Nanobody mutations at the surface of a DUF3006 domain-containing protein

A phenylalanine on a strand of the target offers its aromatic ring to the binder, in a site that combines hydrophobic strand residues with charged helical ones. The target is a DUF3006 domain-containing protein from a Nitrososphaerota archaeon, possibly a single domain of it, and the binder is a 116-residue nanobody. Structures and outcomes alike are computational predictions, with no assay behind them.

Target sequence: MLVKIQEIIADKVKVVELDIDNYGSVIPLRELELRLPEDDSVIKVLSSCEYAAIFTESDTNESGKTIILANSVSLDELNEEKKRAIDRMNKK

Starting nanobody: EVQLVESGGGLVQAGGSLRLSCAASGSISRILIMGWYRQAPGKQRVVVASINSEGYTLYSNSVKGRFTISRDNAKNTVYLQMNSLKPEDTAVYYCWLFTLLLQRYWGQGTQVTVSS

Computed backbone of the complex, before any changes:
């Protein structure tokens, strides 16, 4: 899921789940509190960015779940990639 | 359309090694996360290893120290080096990826069988 990082406290992170519309507008969906794994790799990613793509230990992203992997996200890159995807459809 | 092609599975004796590969092809947006899940008979599909675009990795405790995940971003390919294989590693191994556009794709799976 795509999230905005709100706060990291101990072994937990507060996030807002986001959607992005076709015009690049950010749509907040809900607040979640997720657990950080013992490995520092996730906290290093989340500490360095405002927006991230995250996965939890299950297919359902609910409060109390442990994050298994994260990647930083630039909203500008996301919007550029949406544009490229649309342009690829039109150039075919 | 996006296609994931897994290879490298097979039958191996305990203590042996295998290297799995998974190449993504087609009209793919930027890939953020690639990884491997496995499913043993009668069990739920569980994470084995994952790697993000920044090189951070995560391993399940059962494979730490034995398996190594890596990726080649130029080829949109993820690898799983599996060493010191045990019979409990017997499963169908699925590669998966997640894109910047929030799309998740799964491979069809490759069988790994470890005999004692």
């Amino acid at each position: 899921m795509l999230v905005k990082i709100q706060e990291i406290i101990a072994d937990k992170v507060k996030v807002v789940e986001l959607d992005i519309d076709n015009y690049g507008s950010v749509i907040p969906l809900r607040e979640l509190e997720l657990r950080l794994p013992e490995d520092d790799s996730v906290i290093k990613v989340l500490s360095s960015c405002e927006y991230a793509a995250i996965f939890t230990e299950s297919d359902t992203n609910e409060s109390g779940k442990t994050i298994i992997l994260a990647n930083s996200v630039s909203l500008d890159e996301l919007n550029e990639e949406k544009k490229r995807a649309i342009d690829r459809m039109n150039k075919k | 359309e996006v296609q994931l092609v897994e290879s490298g599975g097979g039958l191996v004796q305990a203590g042996g090694s295998l290297r799995l590969s998974c190449a993504a092809s087609g009209s793919i947006s930027r890939i953020l996360i690639m990884g491997w899940y496995r499913q043993a008979p009668g069990k739920q599909r569980v994470v084995v290893a994952s790697i993000n675009s920044e090189g951070y990795t995560l391993y399940s405790n059962s494979v730490k120290g034995r398996f190594t995940i890596s990726r080649d971003n130029a080829k949109n390919t993820v690898y799983l080096q599996m060493n010191s294989l045990k019979p409990e590693d017997t499963a169908v191994y699925y590669c998966w990826l997640f894109t910047l556009l929030l799309q998740r794709y799964w491979g069809q799976g490759t069988q790994v069988t470890v005999s004692s």

Numbering is sequential along each chain and follows no antibody scheme. In the starting model, the phenylalanine, target F55, meets W96, F98 and R104 of CDR3. Binder L100 and L101 lie along the target helix bearing E77, L78, E81 and K82, where R30 of CDR1 forms a salt bridge with E77. Binder L32, I33, N52 and S53 gather around target N71. In CDR2, Y56 rests against a second target helix and L58 against target I68. Each trial mutates the best design so far, called the parent, and is compared with it.

Trial 1 combines I51F and Y56S in CDR2, and predicted binding is weaker. In the parent, I51 has no consistent target contact, while the Y56 ring covers target S41, K44 and V45. The variant cannot be placed reliably on the target. Loss of the ring is a plausible cause, but a bulkier residue at 51 could also disturb the loop, and the trial does not separate the two. The starting design remains the parent.

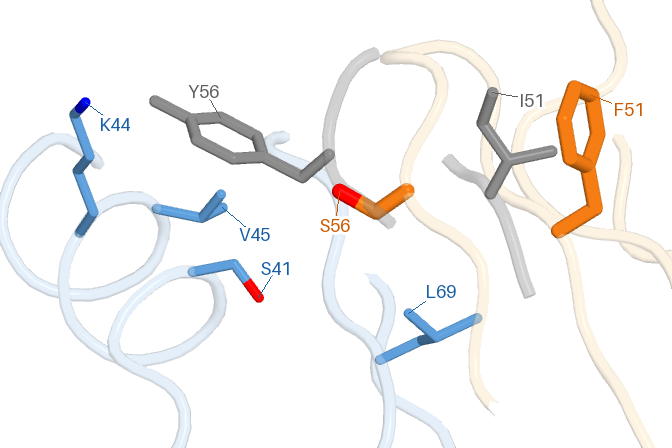
Y56S and I51F near target S41, K44, V45 and L69, with old side chains in gray, new ones in orange and target residues in blue. Each close-up shows one of several predicted models, with close polar atoms joined by dashes; the text goes by what most predictions agree on, which may be fewer bonds.

Trial 2 introduces F98Y in CDR3 and leaves predicted binding essentially unchanged. F98 lies against target A53 and F55, whereas the tyrosine forms a hydrogen bond with the backbone of target M1. Binder I33 also loses its contact with target N71. The polar gain appears to offset the lost packing, and the mutation is not retained.

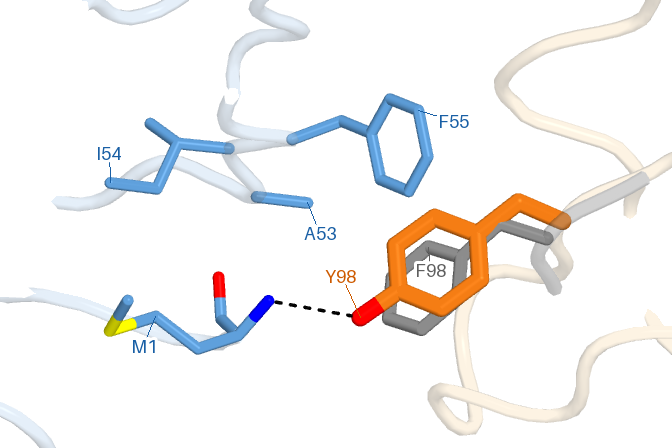
F98Y with target M1, A53, I54 and F55.

In trial 3, L32S in CDR1 is expected to reduce affinity greatly. L32 sits against target N71, and with serine in its place the model finds no dependable binding arrangement. A small polar side chain probably cannot supply the packing that leucine provides beside this strand. The parent keeps L32.

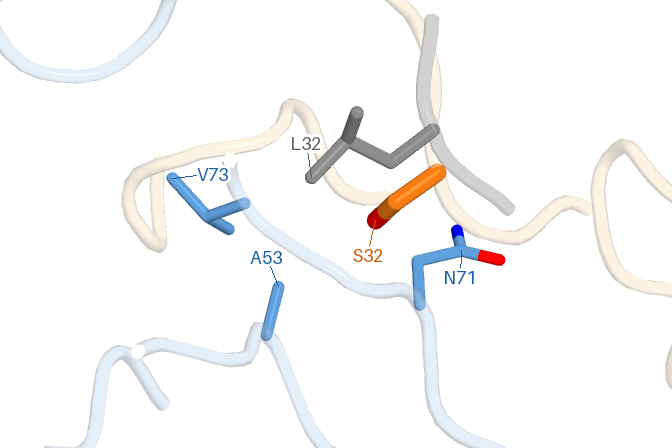
L32S with target A53, N71 and V73.

Trial 4 makes L32V at the same position, and predicted binding is again much weaker. The position of the nanobody is uncertain here too. Valine is hydrophobic but shorter than leucine and branched nearer the backbone. Together with the serine result, this suggests that the contact with target N71 depends on the reach and shape of leucine, so L32 stays.

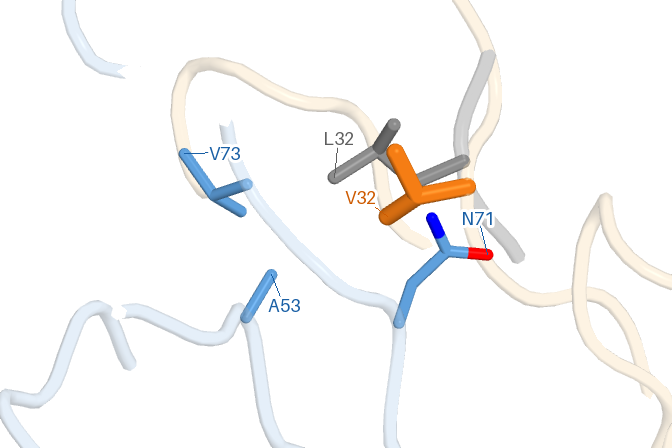
L32V with target A53, N71 and V73.

Trial 5, L58F in CDR2, is favored by the calculation. Both leucine and phenylalanine contact target I68, so the partner does not change. The broader ring presumably covers this hydrophobic strand residue more fully. The L58F design becomes the parent.

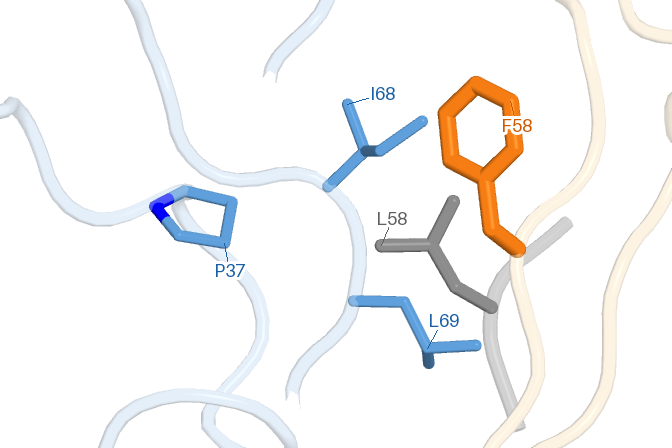
L58F with target P37, I68 and L69.

With L101S in CDR3, trial 6 shows no appreciable change in predicted binding. L101 lies along target E81 and K82, while serine only brushes E81. Binder Y56 loses target K44 and binder L100 loses target L78. In exchange, binder S29 turns its packing against E81 into a hydrogen bond, and binder L102 reaches target D19 and I20. These adjustments may compensate for the missing leucine. The parent is unchanged.

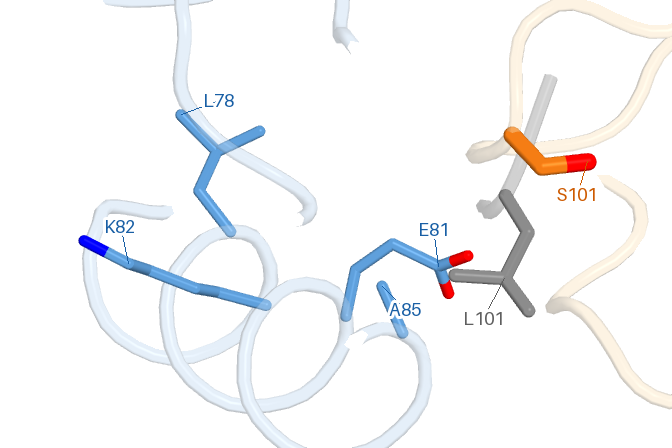
L101S with target L78, E81, K82 and A85.

The variant in trial 7, Y56D, is predicted to bind worse. Tyrosine spans target S41, K44 and V45, but aspartate only grazes V45 and L69. Although its charge could in principle pair with K44, no salt bridge appears. The helix seems better served by a broad ring than by a short acidic group, and Y56 is kept.

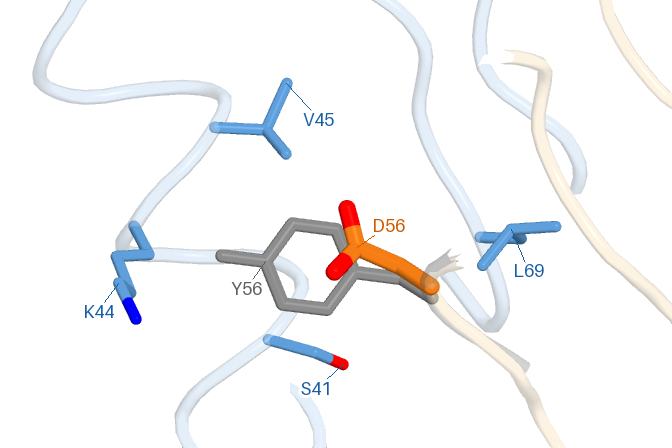
Y56D with target S41, K44, V45 and L69.

Trial 8 repeats F98Y, now in the parent carrying F58, and predicted binding stays about level. In this parent, F98 contacts target F55. Tyrosine instead meets target A53 and again bonds to the backbone of M1. The hydrogen bond thus recurs in both backgrounds without a net benefit, and phenylalanine remains.

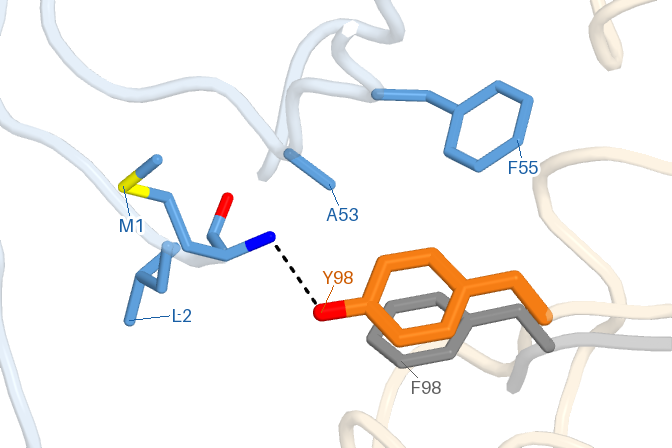
F98Y with target M1, L2, A53 and F55.

Trial 9 pairs R30F in CDR1 with F58M in CDR2 and is strongly disfavored by the calculation. The salt bridge from R30 to target E77 disappears, and the new phenylalanine makes only marginal contact with target E81. Methionine at 58 still reaches target I68. Losing the charge pair is the more visible change, but the missing ring at 58 may also contribute. Neither mutation is carried forward.

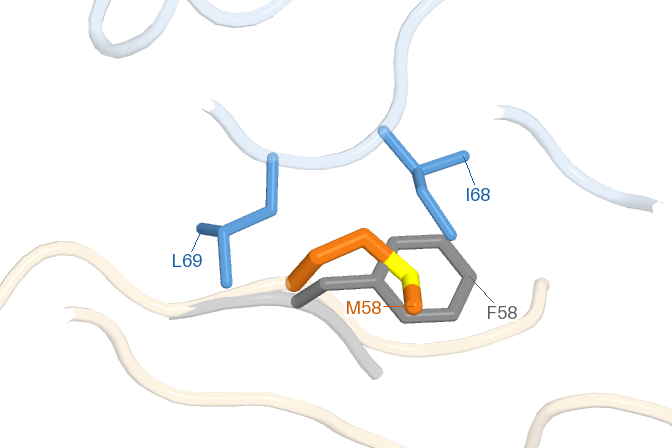
F58M with target I68 and L69.

In trial 10, I33M in CDR1 and T57I in CDR2 together leave predicted binding much as it was. Methionine keeps the contacts of I33 with target F55, L69 and N71 and adds A53. Residue 57 stays peripheral, lightly touching target L69 as threonine and both S41 and L69 as isoleucine. Binder Y37 and V47 move into contact with F55 as F98 loses it. Packing appears to be redistributed without improving, and the parent stands.

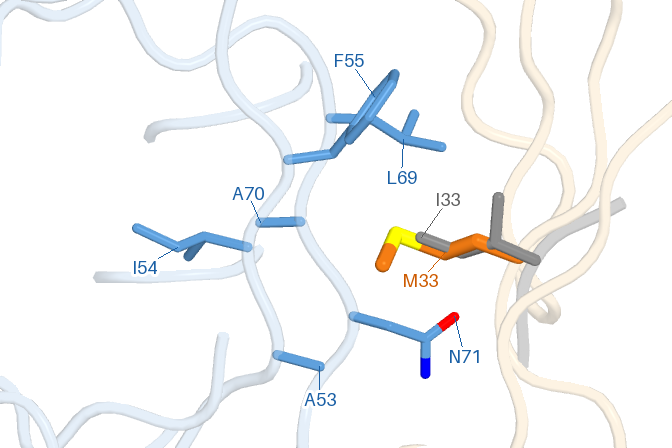
I33M with target A53, I54, F55, L69, A70 and N71.

Trial 11 introduces Y56K, for which predicted binding falls sharply. Lysine gives up the tyrosine's contacts with target S41, K44 and V45 and has only a glancing contact with L69. Repulsion from K44 may add to the cost. Since aspartate is also disfavored, however, the simpler common explanation is loss of the aromatic surface. The parent retains Y56.

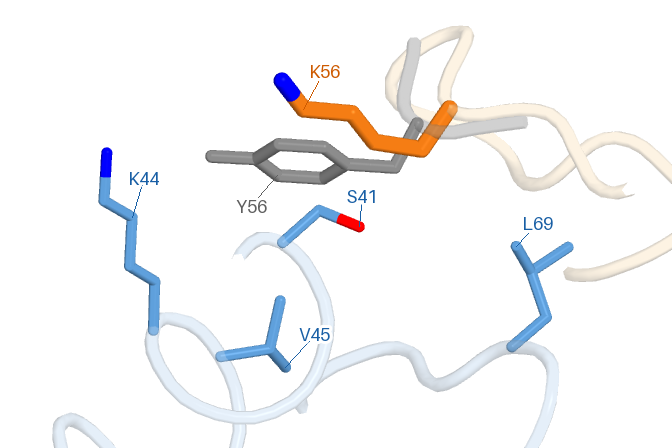
Y56K with target S41, K44, V45 and L69.

Trial 12 combines S27Y in CDR1 with F98M in CDR3, with no clear effect on predicted binding. Y27 reaches target R88, where serine has no regular partner. M98 gives up the contact with target F55 and only skims A53. Binder I33 also leaves F55, while binder Y37 and V47 engage it. The gains and losses may cancel, and neither mutation is adopted.

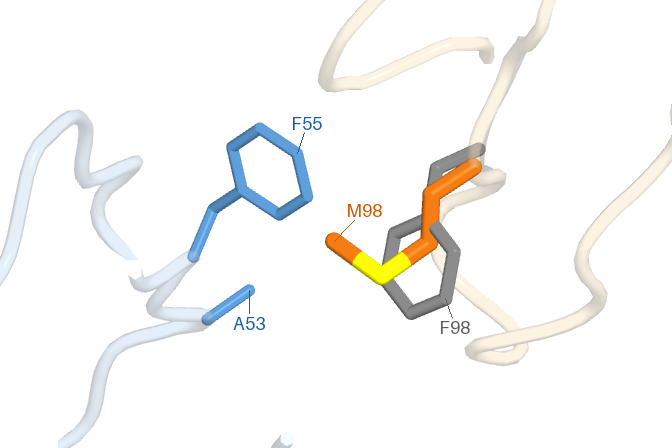
F98M with target A53 and F55.

Trial 13, S27L in CDR1 with L100V in CDR3, is expected to enhance affinity. Residue 27 has no persistent target contact before or after. L100 meets target V73, E77 and L78, whereas V100 sits against E77 and E81, and binder L102 takes up the contact with L78. The smaller valine may let CDR3 settle differently along the helix, although an indirect effect of L27 cannot be excluded. Both mutations pass into the new parent.

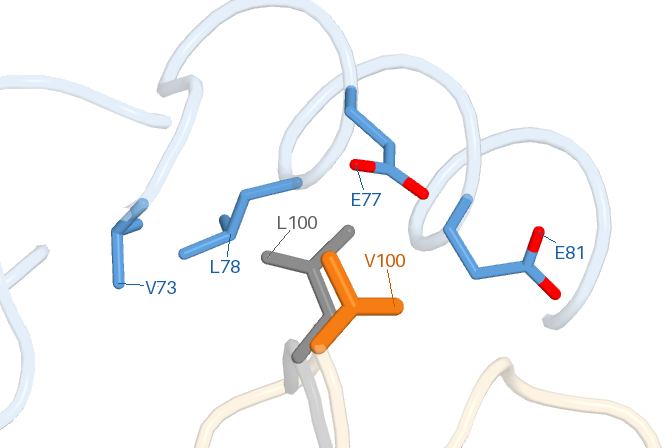
L100V with target V73, E77, L78 and E81.

For trial 14, which combines S29R in CDR1 and N52W in CDR2, predicted binding is greatly reduced. In the parent, S29 adjoins target E81, and N52 fits against target L69 and N71 while hydrogen bonding to the backbone of A70. The variant yields no trustworthy model of the complex. Both replacements are much larger, and tryptophan is unlikely to reproduce the backbone bond, but either could be responsible. Both are discarded.

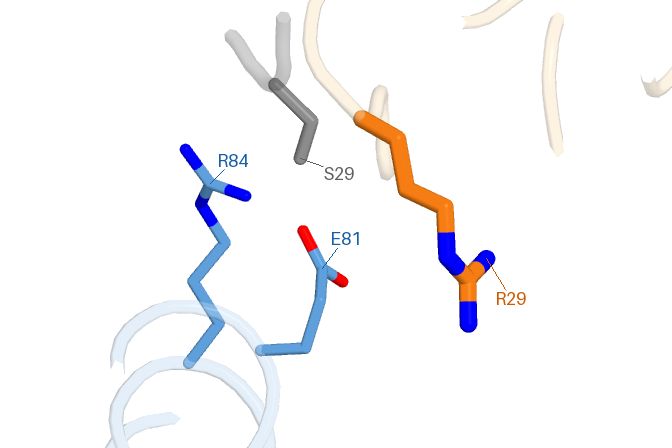
S29R with target E81 and R84.

The R30N variant of trial 15 is predicted to bind far worse. Asparagine is shorter than arginine and uncharged, and it replaces the salt bridge to target E77 with no lasting contact. New packing of binder I28 against target A85, and of binder R104 against target F55, does not make up the loss. This single mutation suggests that the charge pair is important and could explain much of trial 9. R30 is retained.

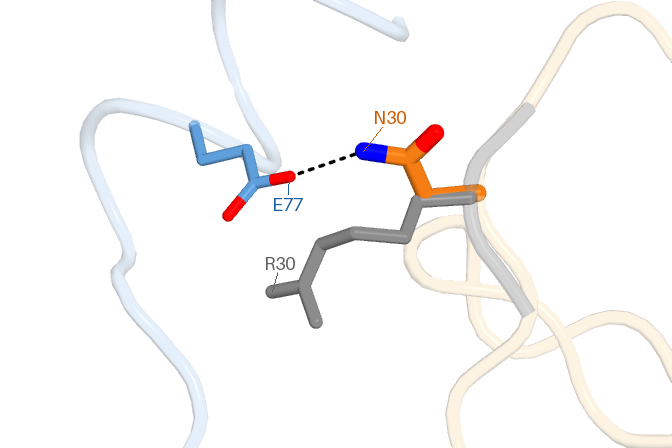
R30N with target E77.

Trial 16 restores the original leucine with F58L, and predicted binding is much weaker. Residue 58 loses its hold on target I68, and the nanobody shifts on the target. Binder I33 and N52 lose target L69, while binder W96 gains L69 and R104 gains F55. In this background the ring appears to help fix the orientation of the whole binder, in keeping with the direction of trial 5. F58 stays.

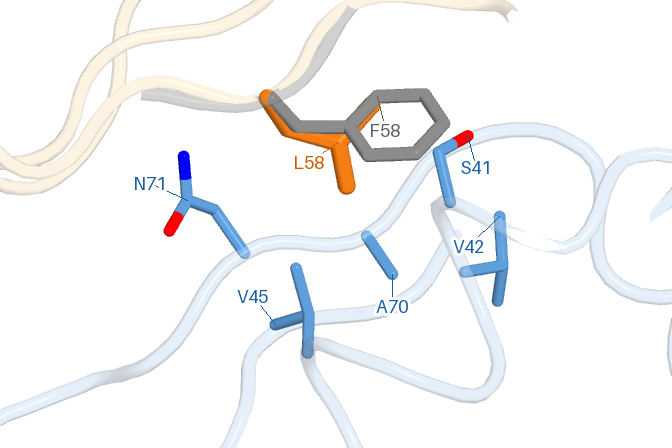
F58L, with the old binder laid onto the new pose, and target S41, V42, V45, A70 and N71.

In trial 17, S50I in CDR2 improves predicted binding. Serine scarcely reaches target L69, whereas isoleucine sits against both I68 and L69. A branched nonpolar side chain suits these strand residues and probably fills space left open next to the F58 contact. This variant becomes the parent.

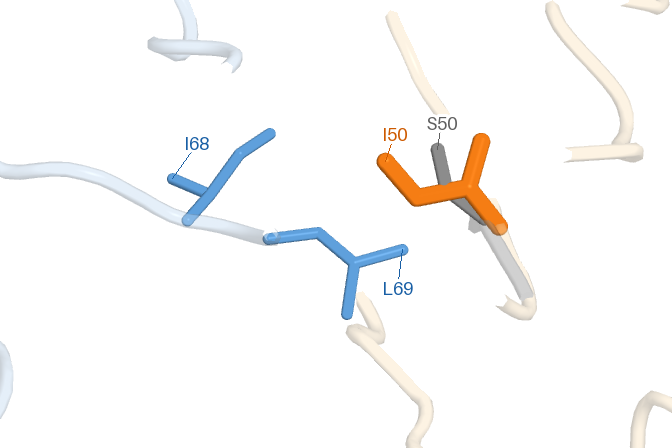
S50I with target I68 and L69.

Trial 18 joins N52P in CDR2 with F98I in CDR3, and the calculation disfavors it heavily. In the parent, N52 contacts target L69 and N71 and bonds to the A70 backbone, while F98 covers target A53 and F55. No well-defined complex emerges for the variant. Proline cannot donate that hydrogen bond and restricts the loop. The tolerance of other replacements at 98 points tentatively to N52P, but isoleucine is not tested alone. Neither mutation is kept.

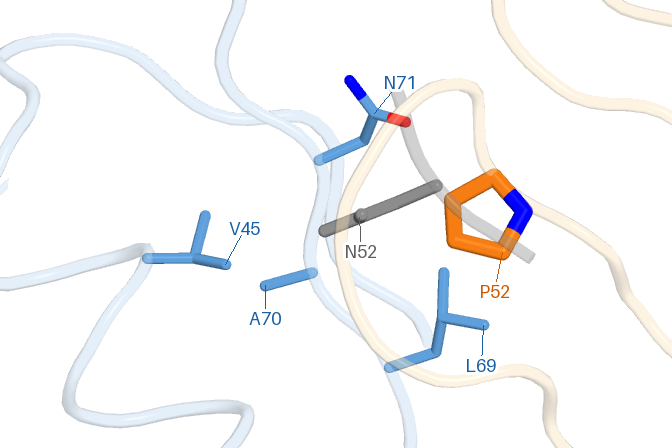
N52P with target V45, L69, A70 and N71.

The best design is that of trial 17, carrying S27L, S50I, L58F and L100V. Its predicted binding is far stronger than that of the starting nanobody, and its interface is modelled with confidence.

Final nanobody: EVQLVESGGGLVQAGGSLRLSCAASGLISRILIMGWYRQAPGKQRVVVAIINSEGYTFYSNSVKGRFTISRDNAKNTVYLQMNSLKPEDTAVYYCWLFTVLLQRYWGQGTQVTVSS

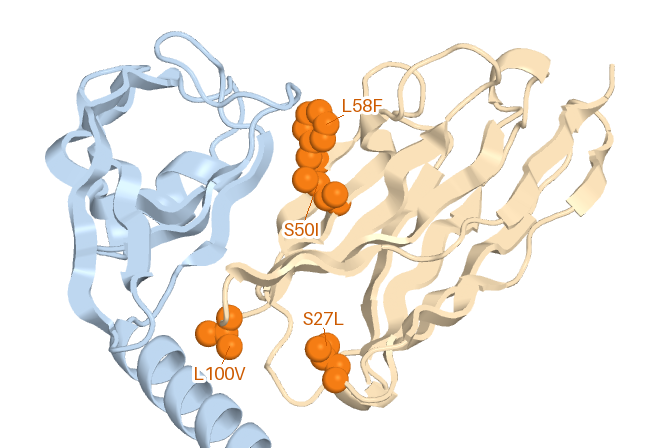
The final complex, with the target in pale blue, the binder in pale orange and side chains that differ from the start as orange spheres.

For this target, the predictions favor hydrophobic coverage of the strand residues I68 and L69, supplied by isoleucine at binder position 50 and phenylalanine at 58. They also favor a long, positively charged side chain at 30 to pair with target E77, leucine at 32 beside target N71, and tyrosine at 56 across the target helix bearing S41, K44 and V45. Asparagine at 52, bonded to the target A70 backbone, appears worth keeping, although it is only ever mutated in combination. Binder I33, W96 and F98 surround target F55, with some latitude at 33 and 98. Along the target helix bearing E81, valine at 100 is favored together with leucine at 27, and position 101 tolerates serine. The calculations argue against shortening residue 32, placing a charge at 56, returning to leucine at 58 or giving up the salt bridge at 30, and they counsel caution with tryptophan or proline at 52.